The target is the mini-circle protein from Streptomycetaceae, possibly a single domain of it, with this sequence: MPPAGGSRDRQRDLRPPESADGEKRTLLTFLDYLRESVVRKTEGVPDDAADTPLVPSGTSLFWLLRHLTAVELNWFVWAYEGHDGPPWEDEPQSGGETREQLVAAYSDAIARANAVIEACDDLERPGARSLRSTPPPTMRWVLVHMIEETGRHAGHADILRELHDGSVGR

Its binding site is made largely of loops, one rich in prolines and acidic residues and another bearing arginines, alongside tryptophans from a helix.

The starting design is a 74-residue minibinder: SDSPESWATSEQLEVAIERLADAMFAASENGLDVGKEGGKAMQEFRDGFNESEQVKVMRAAYLRMEEYKARRAQ

Backbone model:
């Protein structure tokens, strides 16, 4: 039996697992890969450096974590599931958090999002509400959108990390 | 960079916030889902706001609706 986890270098060559799974599992697997990619790019960066914008728009590695945390909650928990209350702030300002605090918050958001995803037995079912469309998007649309959103920001994280210390890879 | 950070002026955002807050407050008074009614009201503005602006407006409108409810209870 071949050994599990035989990756070459955890920081250099990650990719989504190939599988014959059904549609929901496949989409979630791609999303999980991207979620992990963003977190990995913050490893080994001092907190003050990770929270320092490296581009004029104000984007930093920590900004990406705060933003993606909000996006997970807003699409799955607020919009799809219909959580009572206002949506989460999309571009939260820095509160001086550590990497550990931001990763924990992202992990908690992901766990809540995954609970909504796992409970959905029909990818064609529209969610409870939307910020902009009527009818609200289906779970399939939300999953594909989140893959797109998280993937784009993972690419931003790649560039920000390279600007910081020259580190490259997925 | 990606698309422009802002698609709307502060004045356009404020008009939307007031409109959504009014719709949400009316929804609250009638036992309706305020988030859903706010989302319907957002349709008038959605093509002029990027996603972040839509979240900001929805959130600010909800908070303003809560202010209206607190003043009504006085």
């Amino acid at each position: 039996m071949p050994p599990a986890g035989g990756s070459r270098d955890r920081q250099r060559d990650l990719r989504p697992p190939e599988s014959a799974d059904g549609e929901k599992r496949t989409l979630l697997t791609f999303l999980d890969y991207l979620r992990e990619s963003v977190v990995r790019k913050t490893e080994g960066v001092p907190d003050d450096a990770a929270d320092t914008p490296l581009v004029p728009s104000g984007t930093s590695l920590f900004w990406l974590l705060r933003h993606l945390t909000a996006v997970e909650l807003n699409w799955f928990v607020w919009a799809y599931e219909g959580h009572d209350g206002p949506p989460w702030e999309d571009e939260p300002q820095s509160g001086g958090e550590t990497r550990e605090q931001l990763v924990a918050a992202y992990s908690d958001a992901i766990a809540r999002a995954n609970a909504v995803i796992e409970a959905c037995d029909d990818l064609e079912r529209p969610g409870a509400r939307s910020l902009r469309s009527t009818p609200p998007p289906t779970m399939r649309w939300v999953l594909v959108h989140m893959i797109e959103e998280t993937g784009r920001h993972a690419g931003h994280a790649d560039i920000l990390r390279e600007l910081h210390d020259g580190s490259v890879g997925r | 960079s990606d698309s422009p950070e802002s698609w709307a002026t502060s004045e356009q955002l404020e008009v939307a916030i007031e409109r959504l807050a009014d719709a949400m407050f009316a929804a609250s008074e009638n036992g309706l889902d305020v988030g859903k009614e706010g989302g319907k009201a957002m349709q008038e503005f959605r093509d002029g706001f990027n996603e972040s602006e839509q979240v900001k407006v929805m959130r600010a409108a909800y908070l303003r609706m809560e202010e209206y409810k607190a003043r009504r209870a006085q």

Every structure and binding effect described here is computed, not measured. Each round makes one or two swaps in the baseline, meaning the best binder design so far.

## Round 1: positions 39 and 59

If the baseline acquires Gly39Lys and Arg59Met, which way does binding move?

Result: Sharply downward, the prediction says. In the baseline, Gly39 on helix 2 grazes target Ser130 and Leu131, while Arg59 on helix 3 forms a salt bridge with target Glu89 and a hydrogen bond to the backbone of target Pro87. The variant cannot be placed reliably on the target, and neither swap can be blamed alone.

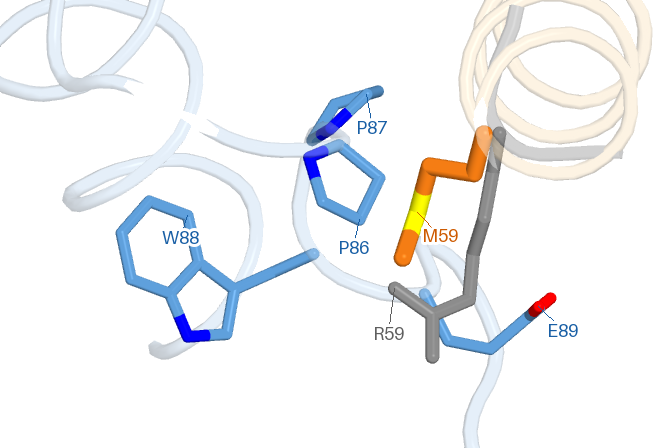
Arg59Met, with the variant laid onto the baseline's pose, shows the old side chain in gray, the new in orange and target Pro86, Pro87, Trp88 and Glu89 in blue. Here and below, any dashes link polar atoms that lie close in one sampled model; the discussion ignores those that don't recur across predictions.

## Round 2: position 62

Is Tyr62Val bad news for binding?

Result: Yes, predicted binding is worse. Like tyrosine, valine at this helix 3 position rests against target Gly85 and Pro86, but it probably covers them less well than a flat ring does. Elsewhere, binder Leu63 reaches target Pro86, and binder Asp33 loses its salt bridge to target Arg129.

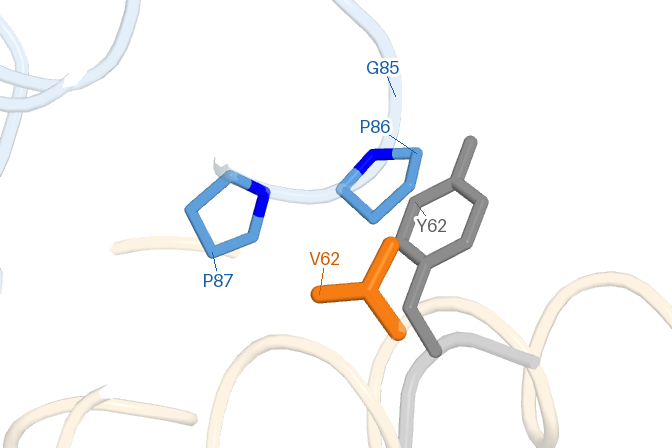
Tyr62Val is shown with target Gly85, Pro86 and Pro87.

## Round 3: positions 2 and 55

Is the variant with Asp2Thr and Val55Leu a tighter or a looser binder than the baseline?

Result: Neither; modelled affinity is about the same. Leu55 on helix 3 keeps valine's contact with target Asp90 and adds target Pro87. Salt bridges disappear between binder loop position 2 and target Arg152, and between binder Arg59 and target Glu89. The gain and the losses may cancel.

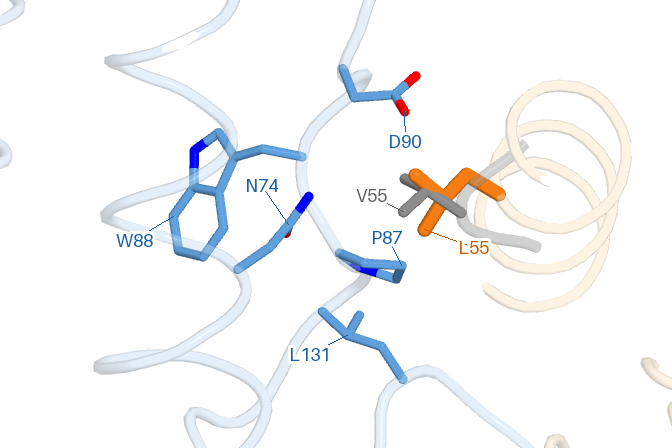
Val55Leu appears among target Asn74, Pro87, Trp88, Asp90 and Leu131.

## Round 4: positions 36 and 46

What is the predicted effect of Lys36Glu with Arg46Glu?

Result: Neutral. On helix 2, position 36 only brushes target Arg129 with either charge. Position 46 trades a hydrogen bond to the backbone of target Arg132 for one to target Ser133, which binder Gln43 now also rests against. The exchange appears even.

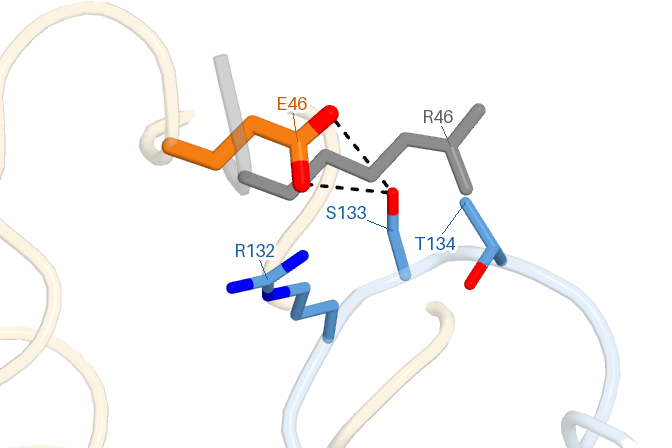
Arg46Glu is drawn with target Arg132, Ser133 and Thr134.

## Round 5: position 62

If the Tyr62Phe variant were built, would it beat the baseline?

Result: Probably not; the two are predicted to be even. Phenylalanine lies against target Gly85 and Pro86 as tyrosine does. Taken with valine's result, this suggests that the ring matters more than the hydroxyl.

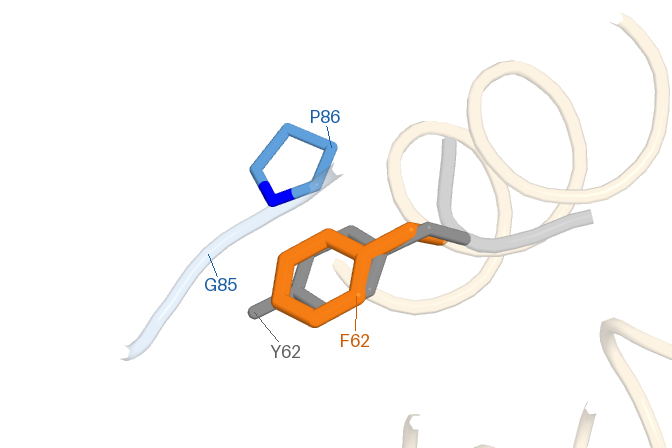
Tyr62Phe is shown beside target Gly85 and Pro86.

## Round 6: position 33

Does Asp33Pro weaken binding?

Result: Yes, it is expected to. Proline in this binder loop has no charge to pair with target Arg129, and the binder shifts. Its Arg59 loses the bridge to target Glu89. New contacts, from binder Arg46 to target Ser133 and binder Lys56 to target Glu91, apparently fail to compensate.

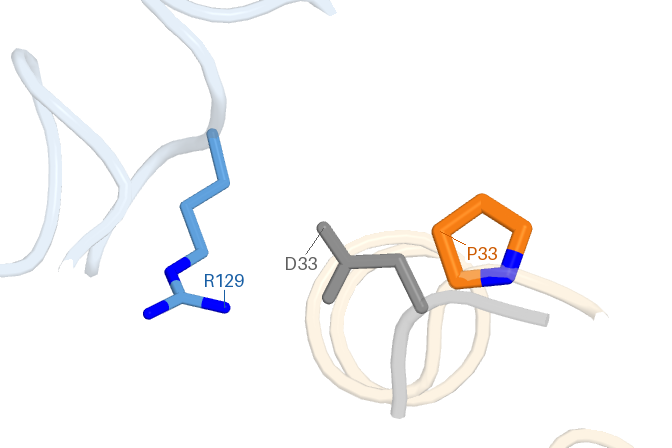
Asp33Pro appears with target Arg129.

## Round 7: position 33

Should the baseline take on Asp33Glu, where does binding go?

Result: Downward, by prediction. Glutamate keeps the charge but not the bridge to target Arg129, suggesting that side-chain length matters too. The binder again shifts, gaining some packing on target Ser133 and Pro86 while its Arg59 loses the bridge to target Glu89.

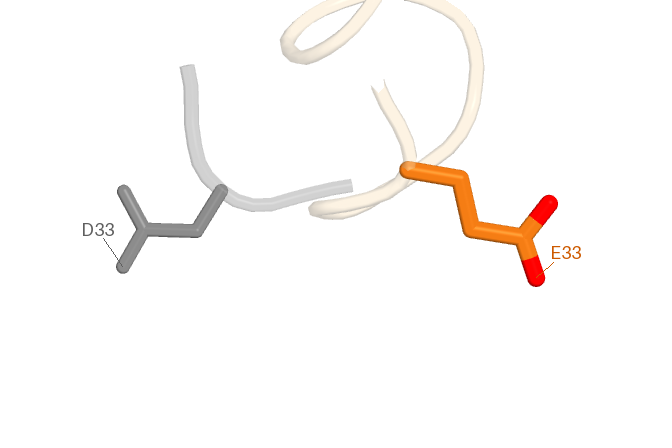
Asp33Glu is shown with the old binder laid onto the new pose and no target residue near enough to draw.

## Round 8: position 59

Does Arg59Leu spell bad news for binding?

Result: Yes, modelled binding falls. Leucine touches target Pro86 but cannot reproduce arginine's hydrogen bond to target Pro87 or its bridge to target Glu89. Binder Lys56 picks up bridges to target Glu89 and Glu91, yet nearby charge seems an incomplete substitute for arginine's combined packing and bonding.

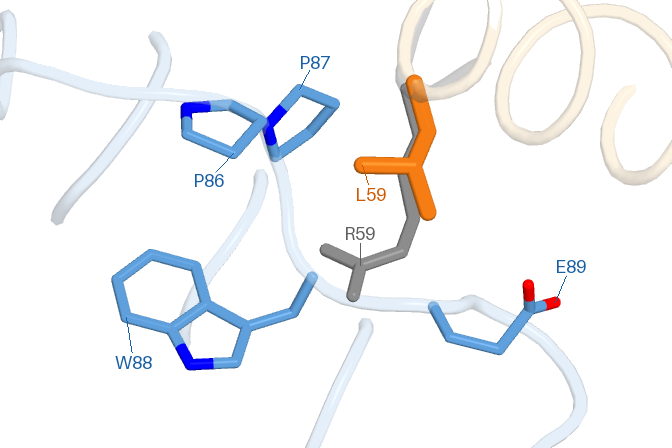
Arg59Leu is drawn with target Pro86, Pro87, Trp88 and Glu89.

## Round 9: positions 46 and 55

Do Arg46Gln and Val55Tyr make a tighter or a looser binder?

Result: Far looser, as computed. In the baseline, Arg46 bonds to the backbone of target Arg132 and Val55 sits against target Asp90. The variant has no dependable bound structure, so contacts cannot tell which swap is responsible.

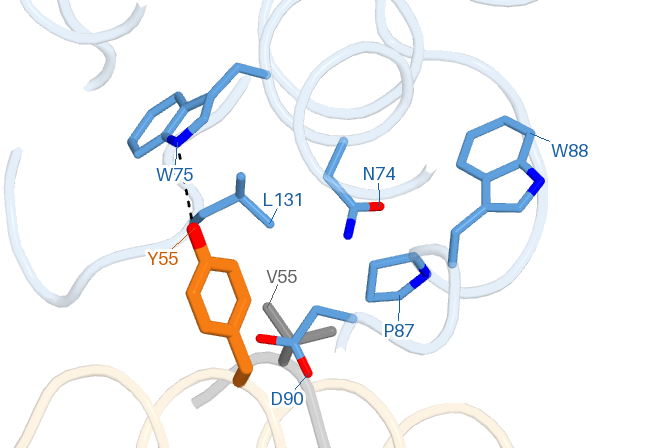
Val55Tyr appears with target Asn74, Trp75, Pro87, Trp88, Asp90 and Leu131.

## Round 10: position 35

What verdict describes the predicted effect of Gly35Lys?

Result: Negative. Gly35 on helix 2 makes only glancing contact with target Trp78 and Arg129. Lysine bridges to target Asp84 but also presses against Arg129, which loses its bridge to binder Asp33. Repulsion between the two positive side chains is a plausible cause.

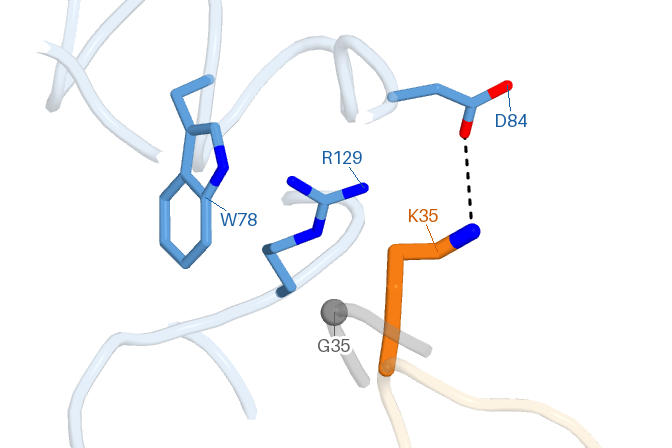
Gly35Lys is shown with target Trp78, Asp84 and Arg129.

## Round 11: position 46

Would an Arg46Ala variant, once built, outdo the baseline?

Result: Most likely yes; predicted binding improves, and this becomes the baseline. Alanine gives up the hydrogen bond to the backbone of target Arg132 and only skims target Ser133. The contacts do not explain the gain, though removing a positive charge near a target arginine may help.

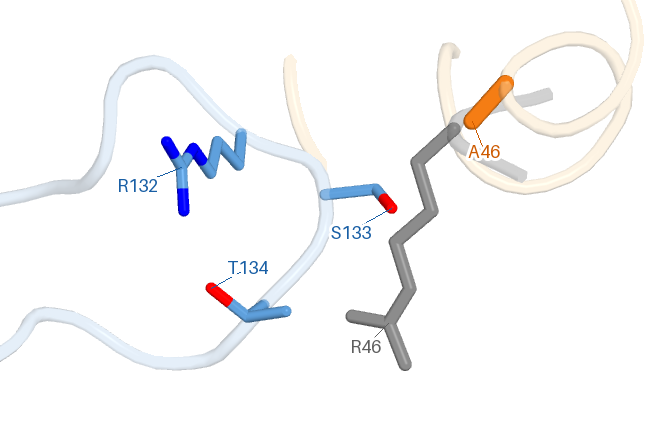
Arg46Ala is drawn beside target Arg132, Ser133 and Thr134.

## Round 12: position 62

If this baseline acquires Tyr62Lys, in which direction does binding move?

Result: Steeply downward, as modelled. Here Tyr62 both covers target Gly85 and Pro86 and hydrogen bonds to that glycine's backbone. With lysine, no trustworthy placement emerges, which fits the inference that this patch prefers a ring to a flexible, charged chain.

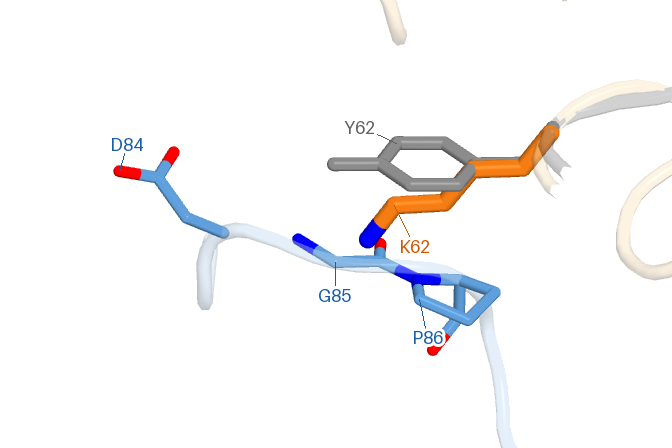
Tyr62Lys, with the variant laid onto the baseline's pose, appears with target Asp84, Gly85 and Pro86.

## Round 13: positions 46 and 59

Are Ala46Ser and Arg59Met together bad news for binding?

Result: Yes, predicted binding is far worse. Ser46 adds a hydrogen bond to target Ser133. Met59 still lies against target Pro87 and Glu89 but lacks arginine's hydrogen bond and salt bridge. Round 8 makes that loss a reasonable suspect, although these two swaps are not separated.

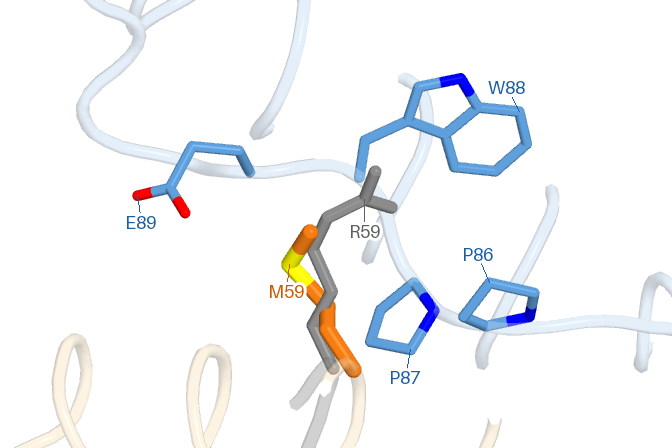
Arg59Met is shown with target Pro86, Pro87, Trp88 and Glu89.

## Round 14: position 43

Relative to the baseline, does the Gln43Thr variant bind more tightly or more loosely?

Result: Neither; computed affinity roughly matches. Gln43 on helix 2 rests on target Ser133 and bonds to its backbone, whereas threonine hardly reaches it. Glutamine's contacts therefore seem to contribute little.

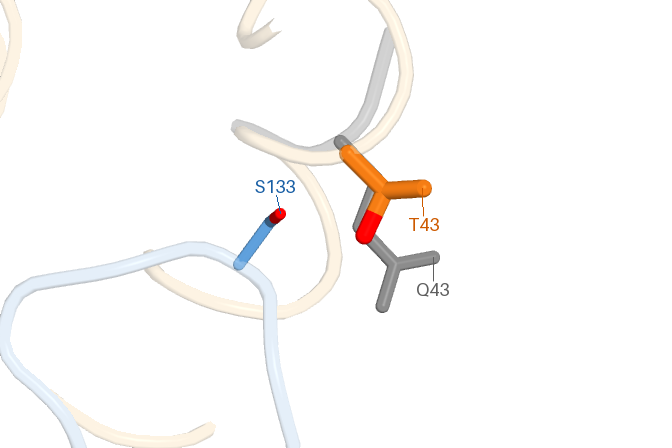
Gln43Thr appears beside target Ser133.

## Round 15: positions 33 and 46

In brief, what is the expected effect of Asp33Glu with Ala46Leu?

Result: Strongly negative. Glu33 loses the bridge to target Arg129 and merely grazes target Asp84, while Leu46 settles against target Ser133. The binder shifts, and its Tyr62 loses the hydrogen bond to target Gly85. Asp33Glu is unfavorable alone in round 7, but leucine's share is unknown.

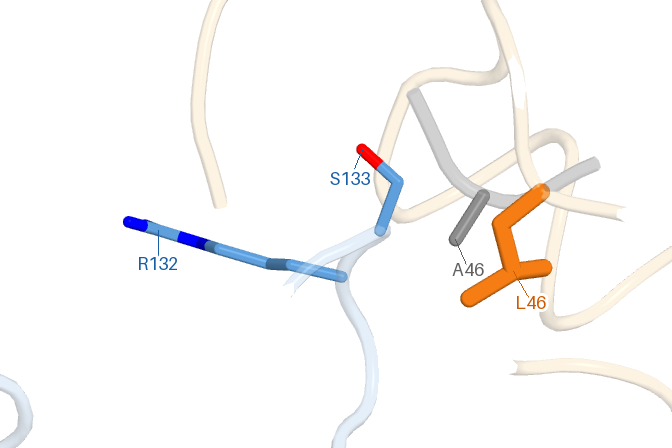
Ala46Leu is drawn with target Arg132 and Ser133, the old binder laid onto the new pose.

## Round 16: position 55

Supposing the Val55Tyr variant were made, would it beat the baseline?

Result: Probably not; it is predicted to fall far short. Tyrosine keeps the contact with target Asp90 and adds target Leu131. Binder Ser52 loses a hydrogen bond to target Asp90, while binder Gln54 gains one to the backbone of target Ser133. Since leucine is tolerated in round 3, tyrosine may be too bulky here.

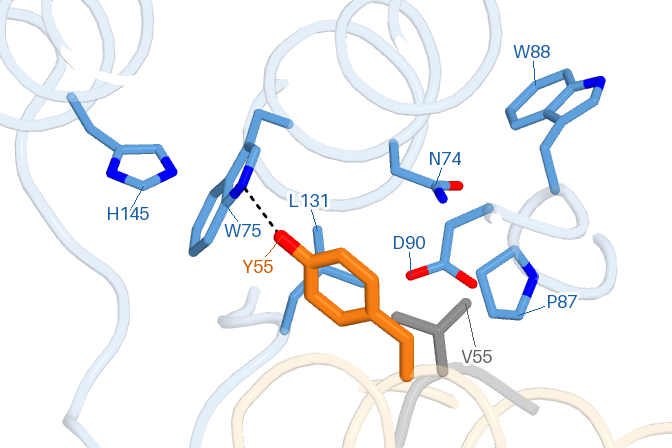
Val55Tyr sits among target Asn74, Trp75, Pro87, Trp88, Asp90, Leu131 and His145.

## Round 17: positions 35 and 43

Do Gly35Leu and Gln43Asp weaken binding?

Result: No, they greatly strengthen predicted binding, and both join the baseline. Leu35 turns glycine's glancing contacts into packing against target Trp78 and Arg129, without lysine's charge. Asp43 keeps glutamine's contacts with target Ser133, adds a hydrogen bond to its side chain and forms a salt bridge with target Arg132.

That arginine also gains a bridge from binder Asp47 and packing from binder Ala46, and binder Glu5 meets target Ser57. These gains seem to outweigh the losses: binder Asp33's bridge to target Arg129, and hydrogen bonds from binder Ser52 and Tyr62 to target Glu91 and Gly85. Neither swap can take the credit alone.

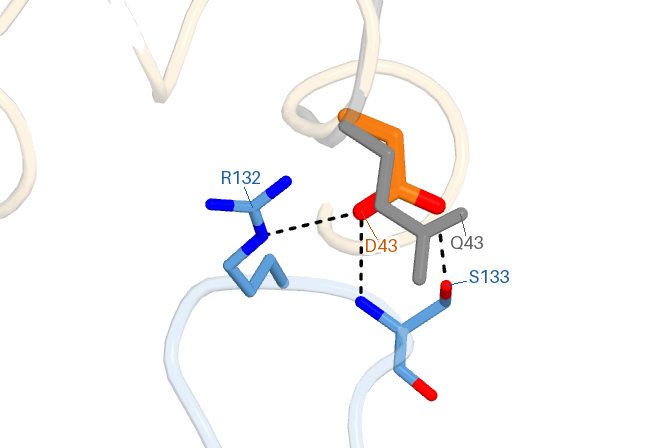
Gln43Asp is shown with target Arg132 and Ser133.

## Round 18: positions 35 and 46

With Leu35Tyr and Ala46Glu added to this baseline, which way does binding move?

Result: Probably nowhere; the prediction stays flat, so the baseline stands. Tyr35 keeps the packing on target Trp78 and Arg129 and adds hydrogen bonds to target Asp84 and the backbone of target Gly85. Glu46 touches target Arg132 less than alanine does, though binder Gln54 now rests there, and binder Glu5 leaves target Ser57. The changes may offset one another.

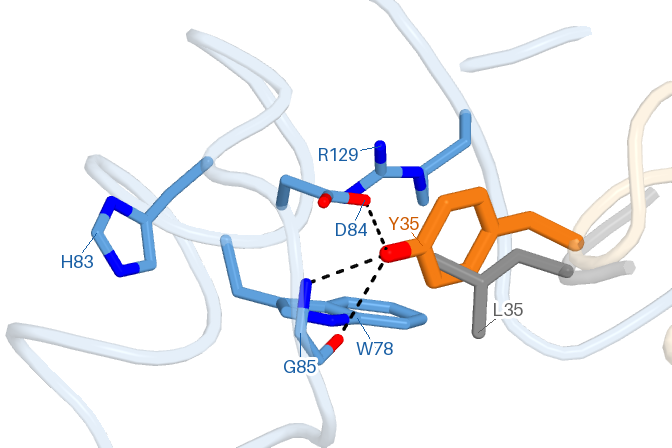
Leu35Tyr appears with target Trp78, His83, Asp84, Gly85 and Arg129.

## What does this target want from a binder?

The best design overall carries Gly35Leu, Gln43Asp and Arg46Ala. Its interface is modelled with confidence, and it is predicted to bind far better than the start.

Its sequence: SDSPESWATSEQLEVAIERLADAMFAASENGLDVLKEGGKAMDEFADGFNESEQVKVMRAAYLRMEEYKARRAQ

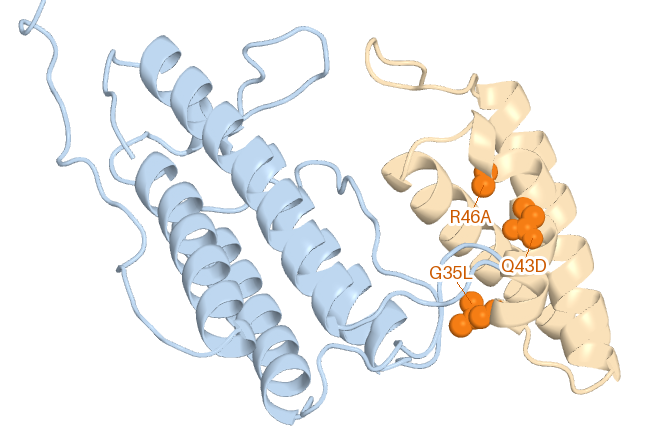
The whole final complex shows the target in pale blue and the binder in pale orange, with side chains that differ from the start as orange spheres.

On the binder's helix 3, the predictions favor arginine at 59, bonding to target Pro87 and Glu89, and an aromatic ring at 62 over target Gly85 and Pro86. Position 55 suits a modest aliphatic side chain such as valine or leucine. Binder Met58, never varied, lies against target Trp78, Pro87 and Leu131.

On helix 2, they favor a sizeable uncharged residue at 35 against target Trp78, together with aspartate at 43 facing target Arg132 and Ser133. At 46 they prefer alanine to arginine.

They argue against lysine at binder position 35, tyrosine at 55, leucine and probably methionine at 59, and valine or lysine at 62. They also favor leaving binder Asp33 in place: both replacements tried shift the binder and lower predicted binding, although the best design does without its salt bridge.